# Side-chain preferences of a minibinder against a heavy metal-responsive regulator

The binder covered an extended, mostly helical surface on a heavy metal-responsive transcriptional regulator from Cyanophyceae. At one end lay a patch of aromatic and aliphatic side chains with a polar rim. In the middle, a short loop ran into a helix bearing acidic residues, and at the other end a further helix presented leucines among polar and charged neighbours.

Target sequence: MFKMGEVSRNLGINPQTLYFYERIGLIPPPQRTEAGYRLFSELDVDRLAFITRAKSLGLSLDDIKEILSLKEGKLLSCKAVYERLSQKVKDIEENISQLRSLHDELVPLVEQCKTKLDHPDPAYQCIILDAEL

The starting design was a 74-residue minibinder that laid two helices, joined by a loop, across this surface.

Starting sequence: GLTKRQYIVLLVAANQRLAELHARDDGILQADRDTDEGDDEKGDALVAAYRGNVVEMRATRRLIRELKRRKAAV

Folding the sequences together gives this model.
Amino acid sequence: MFKMGEVSRNLGINPQTLYFYERIGLIPPPQRTEAGYRLFSELDVDRLAFITRAKSLGLSLDDIKEILSLKEGKLLSCKAVYERLSQKVKDIEENISQLRSLHDELVPLVEQCKTKLDHPDPAYQCIILDAEL
Amino acid sequence: GLTKRQYIVLLVAANQRLAELHARDDGILQADRDTDEGDDEKGDALVAAYRGNVVEMRATRRLIRELKRRKAAV
């Protein structure tokens, strides 16, 4: 069992953030001493470490909450966790593709504008910005 | 109907919105850390802001799924 200060130092999580996670149901209420201080199990610490890593990978708190609730369910929840993470990877891959496509469209426009700046015209206009959507 | 290019633009914008909503979680966490202990009205408002953010993120994800479906049909 670990005290709040140990968890906060070991995982780099502000104690107020741990309190907020409890309030929104991201973690279950931890056990308490008779004096009322929070005690975290090894399972609680593993859960918090997962939350920290998942946030750093760009998952929302809601995504993480759904993953943790399914993981707490049963062995069958391993399949559901796999499916949600696989879908997140697929979404990331598709977003990379969309951004690449947008980048490839913008590069020629930048080069066209650069060419016009090298040969300034007194009636200069940026005709690229007039393109219809 | 929209062109494939127009769907790509909409998908990029929708993914940018989703990233903004994800960053809003961090802003809510920061505001919670700055809230005085025992200020239950502000604490409740921040939990409500988080839950509203969840609703908006889920709606944005639904929009992204629909845009992908429509783009594939073009």

All structures and binding changes described here were computed by a predictive model, not measured. Each mutant was made from the best design so far and compared with it.

## The central loop and its flanking helices

Asp25, in the binder's first helix, was changed to Val. The aspartate had rested against target Leu61 and formed a hydrogen bond to its backbone. Predicted binding was reduced, and the starting design was retained.

The mutant could not be placed reliably on the target, so its contacts were unknown. Leu61 lies at the start of a helix, where backbone NH groups often lack partners and favor a nearby carboxylate. Valine cannot accept a hydrogen bond with its side chain, which probably accounted for the loss.

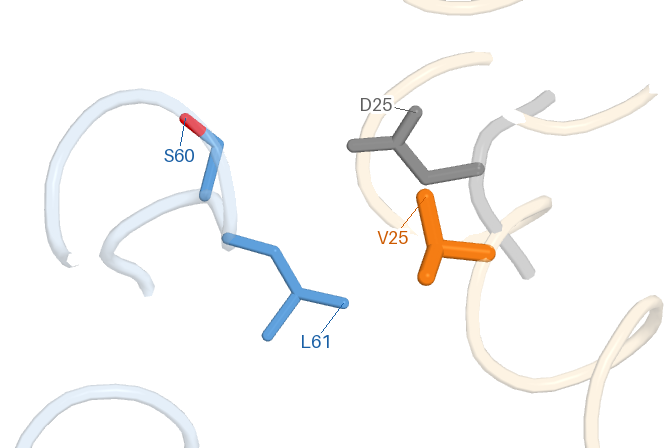
Binder Asp25 to Val beside target Ser60 and Leu61, with the old side chain in gray, the new one in orange and target residues in blue. In every panel, a dashed line is a polar contact in that particular model; a bond that most other predictions lack is treated as absent in the text.

In the binder's second helix, Val54, which lay against target Asp62, was changed to Tyr. This mutation also reduced predicted binding and was set aside. No dependable model of the complex emerged. One plausible reading was that a large aromatic ring did not fit the space that valine occupied beside Asp62.

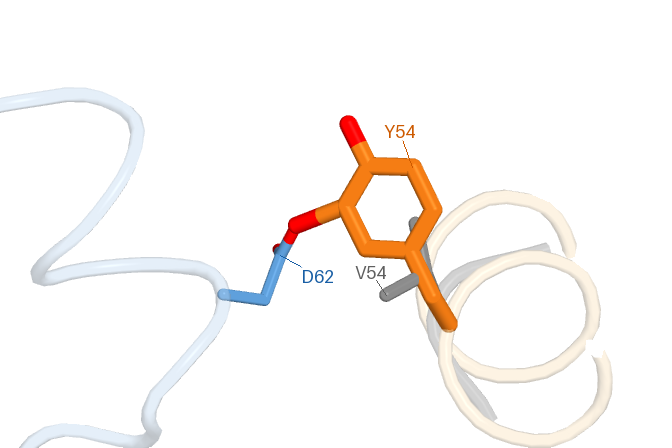
Binder Val54 to Tyr, shown with target Asp62.

The next mutant combined Asp26 to Asn in the first helix with Lys71 to Ile in the second. Asp26 had formed a salt bridge with target Lys55, whereas Lys71 only grazed target Gln98. Together the mutations reduced predicted binding, and neither was kept.

The binder's position on the target became uncertain. Removing the negative charge that paired with Lys55 seemed the likelier cause, although the two mutations were not tested separately.

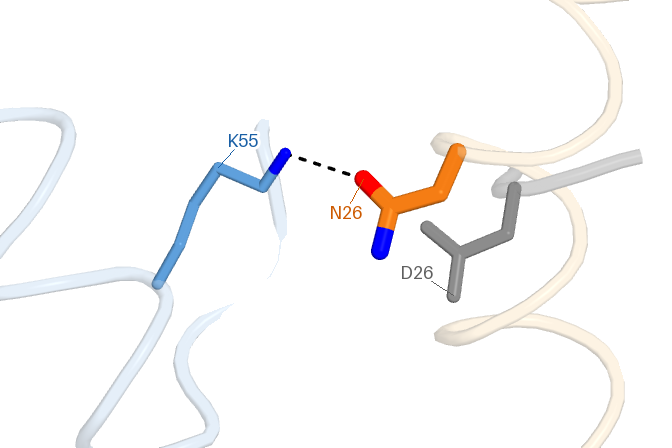
Binder Asp26 to Asn, shown with target Lys55.

## The aromatic patch and the leucine-bearing helix

Gly43, in the binder's second helix, had made only marginal contact with target Arg23 and was changed to Met. Predicted binding improved, and this mutant became the best design so far.

The methionine packed against target Phe20 and Arg23. Elsewhere, binder Asp32 lost its contact with Phe20, and binder Arg33 lost a hydrogen bond to target Thr17. A flexible nonpolar side chain probably more than made up for these by covering surface that glycine could not reach. Methionine also favors a helical backbone more than glycine does, which may have contributed.

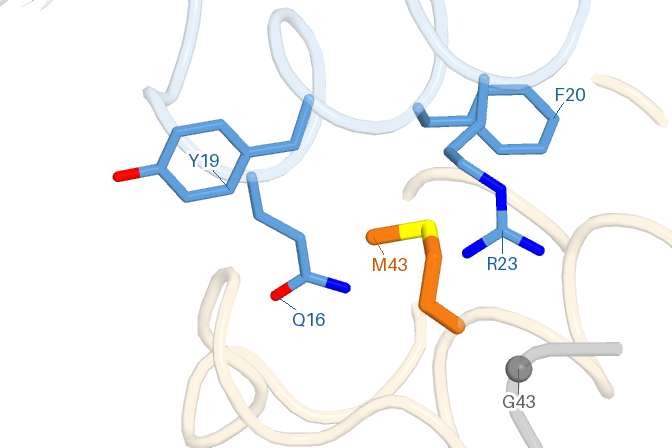
Binder Gly43 to Met among target Gln16, Tyr19, Phe20 and Arg23.

Near the start of the binder's first helix, Arg5 was changed to Met. The arginine had paired with target Glu105 in a salt bridge and touched target Leu133. Predicted binding was essentially unchanged, so Arg5 stayed.

Met5 settled against target Leu109, Leu129 and Leu133, and neighbouring contacts shifted. Binder Ile8 reached target Glu105 and Leu106, and binder Leu11 moved from target Gln98 to Leu102. Binder Asn15 no longer packed against target Asn95, and binder Lys68 lost its salt bridge to target Asp91. New nonpolar packing appeared to have roughly balanced the lost polar contacts.

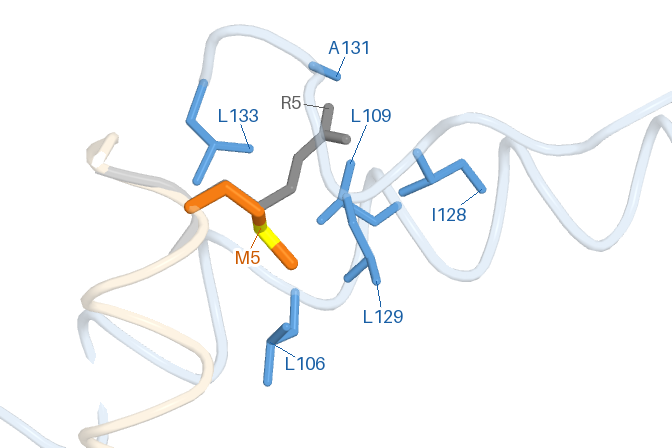
Binder Arg5 to Met near target Leu109, Leu129 and Leu133, with the old binder superimposed on the new pose.

Binder Ile8 to Val was then paired with Tyr50 to Gln. Ile8, in the first helix, had contacted target Gln98 and Leu102, while Tyr50, in the second, had nestled among target Phe20, Ile24 and Leu61. The pair reduced predicted binding and was not carried forward.

The prediction gave no trustworthy arrangement of the two chains. Both mutations removed nonpolar surface, but valine is only one carbon shorter than isoleucine, whereas glutamine put an amide where a ring had met a hydrophobic cluster. The latter seemed the more costly exchange.

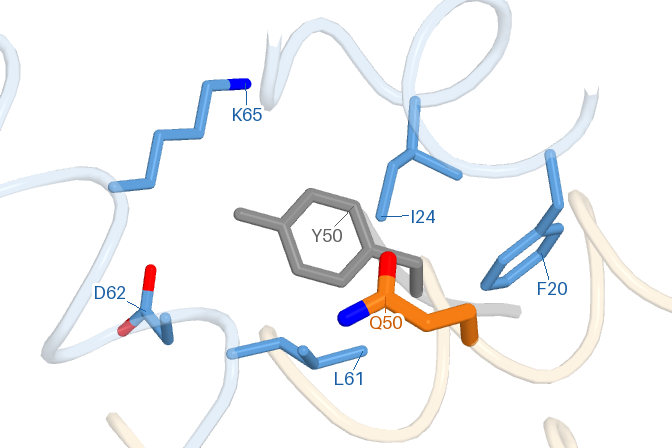
Binder Tyr50 to Gln, shown with target Phe20, Ile24 and Leu61.

Another mutant joined binder Arg5 to Trp with Tyr50 to Asn. These replaced the arginine that met target Glu105 and Leu133 and the ring that met target Phe20, Ile24 and Leu61. Predicted binding was greatly reduced, and both mutations were dropped.

Contacts could not be assigned with confidence. Asparagine is polar and even shorter than glutamine, so it would be expected to fill the tyrosine's site poorly. The bulky tryptophan may have added a penalty of its own.

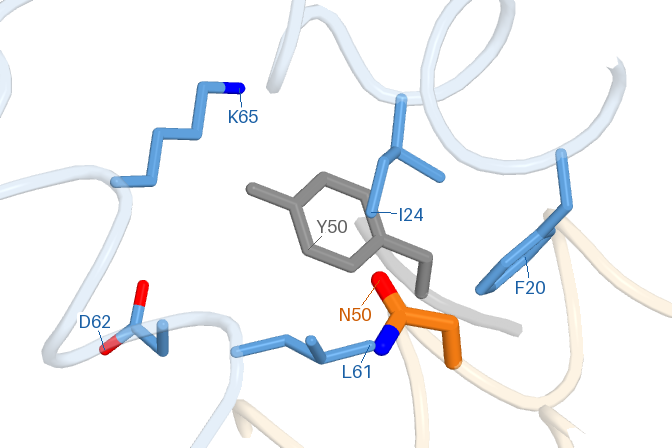
Binder Tyr50 to Asn, shown with target Phe20, Ile24 and Leu61.

Tyr50 to Gln was also combined with Leu11 to Asn in the binder's first helix. Leu11 had leaned on target Gln98, well away from the tyrosine's hydrophobic cluster. Again predicted binding was reduced, leaving the Met43 mutant as the best design so far.

This complex, too, was modelled without confidence. Every mutant lacking Tyr50 had fared worse, whichever mutation accompanied it. That pattern suggested a need for the aromatic ring, although no mutant changed Tyr50 alone.

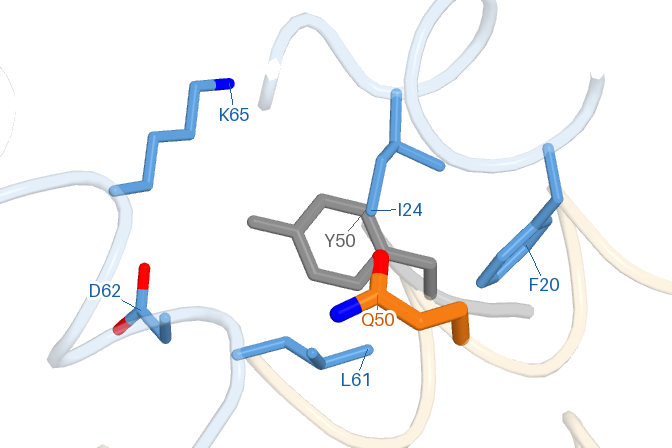
Binder Tyr50 to Gln near target Phe20, Ile24, Leu61, Asp62 and Lys65.

## Around target Lys55, Leu61 and Gln98

Asp25 to Glu and Leu29 to Glu were made together, one turn apart on the binder's first helix. Asp25 had hydrogen-bonded to the backbone of target Leu61, and Leu29 had lain against target Thr17, Phe20 and Tyr21. The double mutant improved predicted binding, and both glutamates were carried forward with Met43.

Glu25 preserved the backbone hydrogen bond and touched target Ser60 as well as Leu61. Glu29 formed a hydrogen bond to Tyr21 and a salt bridge with target Lys55, packing against both and against Leu61, while binder Asp26 gave up its own bridge to Lys55. In addition, binder Asp32 came to rest on Thr17 and Phe20, and binder Arg51 hydrogen-bonded to the backbone of target Arg23.

Glutamate probably suited this mixed surface because its methylene groups can pack while its carboxylate reaches polar partners. The gain could not be assigned to either mutation alone.

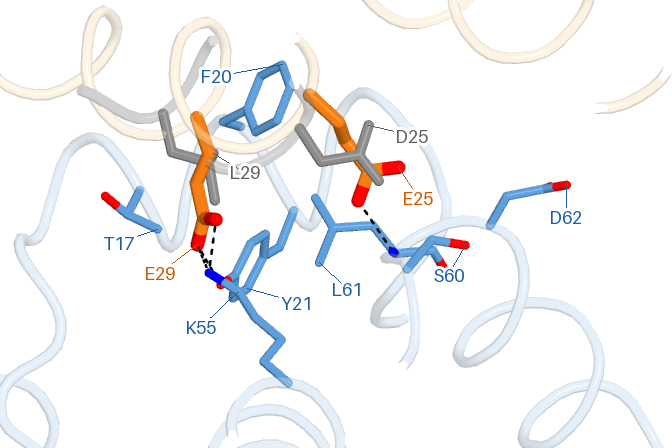
Binder Leu29 to Glu and Asp25 to Glu, shown with target Phe20, Tyr21, Lys55, Ser60 and Leu61.

Near the end of the binder's second helix, Lys71, which just brushed target Gln98, was changed to Arg. There was no appreciable change in predicted binding, and lysine was retained. Arginine made the same glancing contact, as might be expected for an exchange of like charges at the edge of an interface.

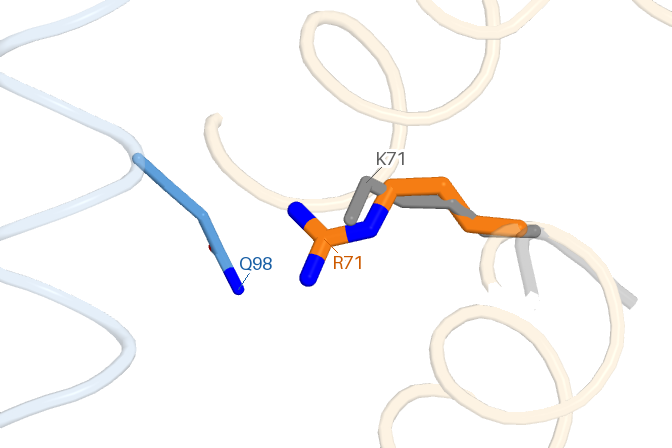
Binder Lys71 to Arg beside target Gln98.

Binder Glu25 was next changed to Phe, replacing the side chain that lay along target Ser60 and Leu61 and bonded to the Leu61 backbone. Predicted binding was sharply reduced, so Glu25 remained.

The ring touched target Ser60 and Asp62 but made no hydrogen bond. Binder Ile8, His22 and Tyr50 lost their packing against target Gln98, Ser60 and Leu61, respectively, and binder Arg33 came close to the like charge of target Lys55. Both a small and a large nonpolar residue had now fared worse than the acids they replaced, which suggested that this site called for a hydrogen bond acceptor. The ring's bulk may also have displaced the binder.

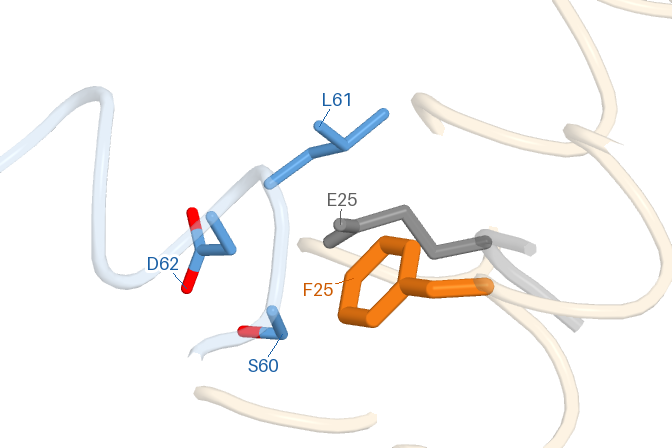
Binder Glu25 to Phe, shown with target Ser60, Leu61 and Asp62.

Val12, on the binder's first helix, had sat against target Gln98, Leu99 and Leu102 and was changed to Leu. The mutation left predicted binding about the same and was not adopted. Leucine touched the same residues, while binder Asn15 lost its packing against target Asn95. The site apparently had room for an extra carbon but offered it no new partner.

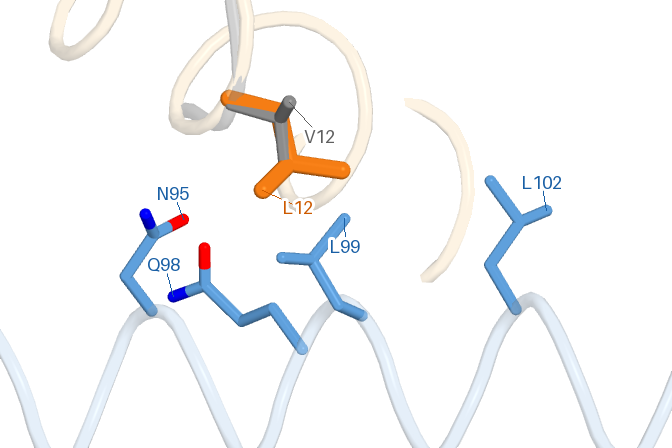
Binder Val12 to Leu among target Asn95, Gln98, Leu99 and Leu102.

Binder Lys71, with its slight contact to target Gln98, was also changed to His. Predicted binding held level, and lysine again stayed. Histidine had no persistent contact with the target, although binder Arg5 gained packing against target Glu132 and binder Asn15 gained a hydrogen bond to Gln98. Together with the arginine mutant, this suggested that position 71 contributed little.

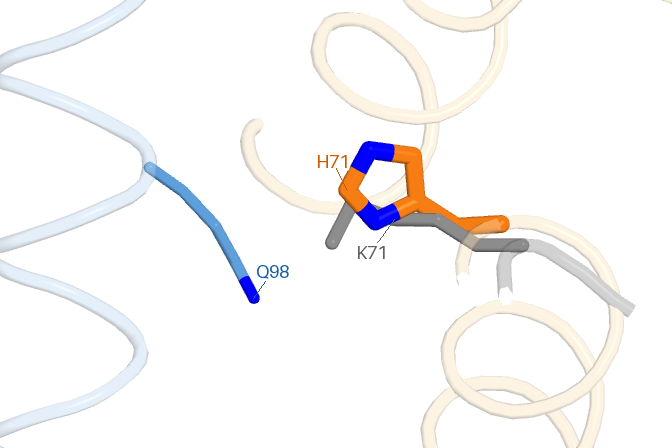
Binder Lys71 to His beside target Gln98.

## The polar margins at either end

In the loop between the binder's helices, Thr35 was changed to His. The threonine had scarcely reached target Gln16. Predicted binding was effectively unchanged, and the mutation was not kept. Histidine's contact with Gln16 was equally faint, probably because the side chain lay too far out for its extra size to matter.

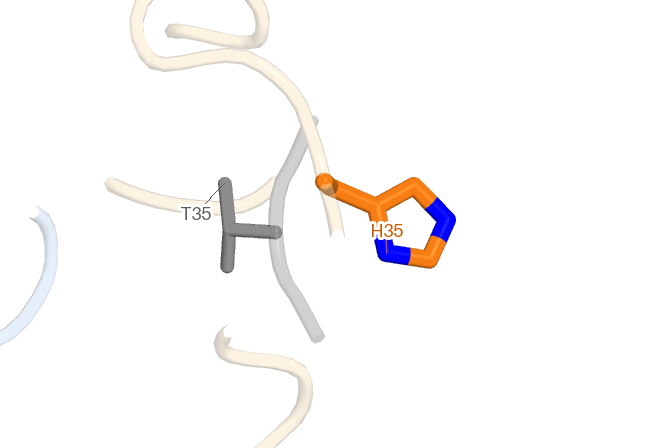
Binder Thr35 to His, with the old binder superimposed on the new pose and no target residue near enough to be drawn.

At the opposite end, binder Ile8, which packed against target Gln98 and Leu102, was changed to Asn. This made little difference to predicted binding, and isoleucine was retained.

Asparagine formed a hydrogen bond to target Ser101, which may have offset the lost packing. Such tolerance at position 8 also supported the inference that Tyr50 to Gln, more than Ile8 to Val, had hurt the earlier double mutant.

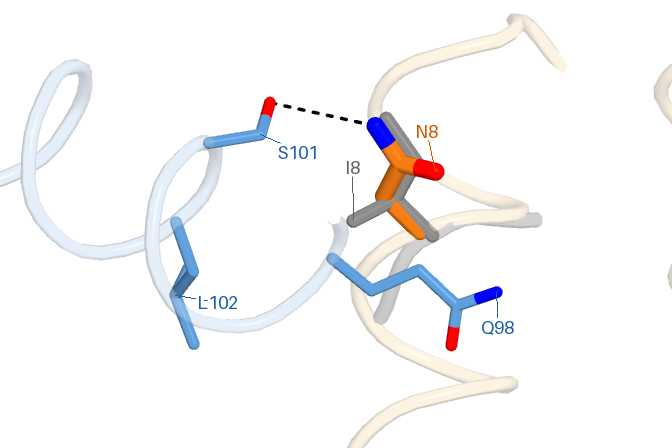
Binder Ile8 to Asn, shown with target Gln98, Ser101 and Leu102.

Arg33, at the end of the binder's first helix, had rested on target Asn14 and was changed to Gln. Predicted binding was comparable to that of the best design so far, which kept its arginine. Glutamine maintained the Asn14 contact. Binder Arg61 gained a hydrogen bond to target Ser60, while binder Asp32 lost its packing against target Thr17. The positive charge at position 33 therefore seemed dispensable.

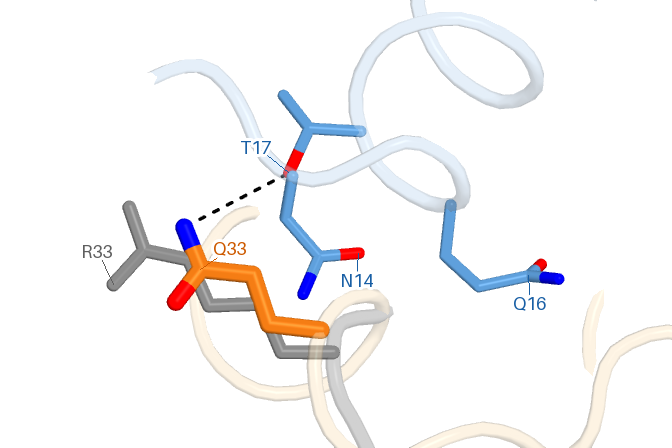
Binder Arg33 to Gln near target Asn14, Gln16 and Thr17.

The adjacent binder residue, Asp32, was changed to Val. The aspartate had hydrogen-bonded to target Thr17 and lain against both Thr17 and Phe20. Predicted binding improved, and the mutation was kept.

Valine gave up that hydrogen bond and packed against target Gln16 and Phe20. Gln16 also gained a hydrogen bond with binder Thr35 and a contact with binder Met43. A small nonpolar side chain was probably a better neighbour for the Phe20 ring than a carboxylate, which is costly to withdraw from water. The same substitution had reduced predicted binding at position 25, where the acid's partner was the target backbone.

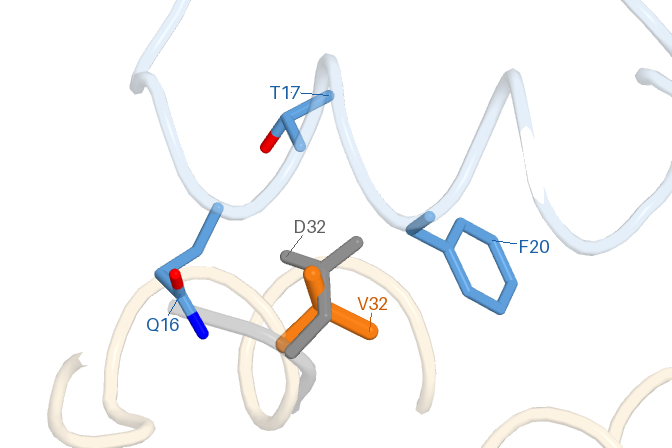
Binder Asp32 to Val, shown with target Gln16, Thr17 and Phe20.

## The whole interface

The best design overall carried Asp25 to Glu, Leu29 to Glu, Asp32 to Val and Gly43 to Met. Its predicted binding was greatly improved over that of the starting design, and its interface was modelled with confidence.

Final sequence: GLTKRQYIVLLVAANQRLAELHAREDGIEQAVRDTDEGDDEKMDALVAAYRGNVVEMRATRRLIRELKRRKAAV

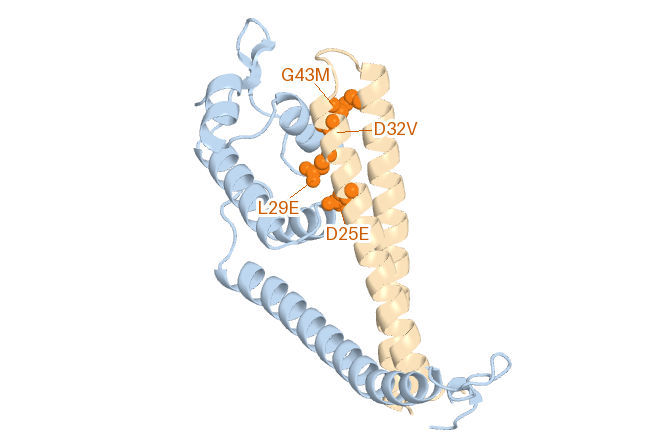
The final complex, with the target in pale blue, the binder in pale orange and the side chains that differ from the start as orange spheres.

The predictions favored nonpolar cover around target Phe20, supplied by binder Ile28, Val32, Met43, Val47 and Tyr50. Single mutations supported a small hydrophobic residue at position 32 and a long one at 43, while the case for an aromatic ring at 50 rested on double mutants. Beside this patch they favored acids with specific partners: binder Glu25 at the backbone of target Leu61, and binder Glu29 at target Tyr21 and Lys55.

Binder Arg58, Arg61 and Lys68 met the target's acidic groups at Asp62, Asp63, Asp91 and Glu94, although these binder positions were never varied. Binder positions 5, 8, 12, 33, 35 and 71 accepted the single mutations tried there without predicted gain.

The predictions argued against a nonpolar residue at binder position 25 and a bulky ring at 54. With less certainty, they also disfavored a polar amide in place of Tyr50 and the removal of the acid paired with target Lys55 when no other took its place.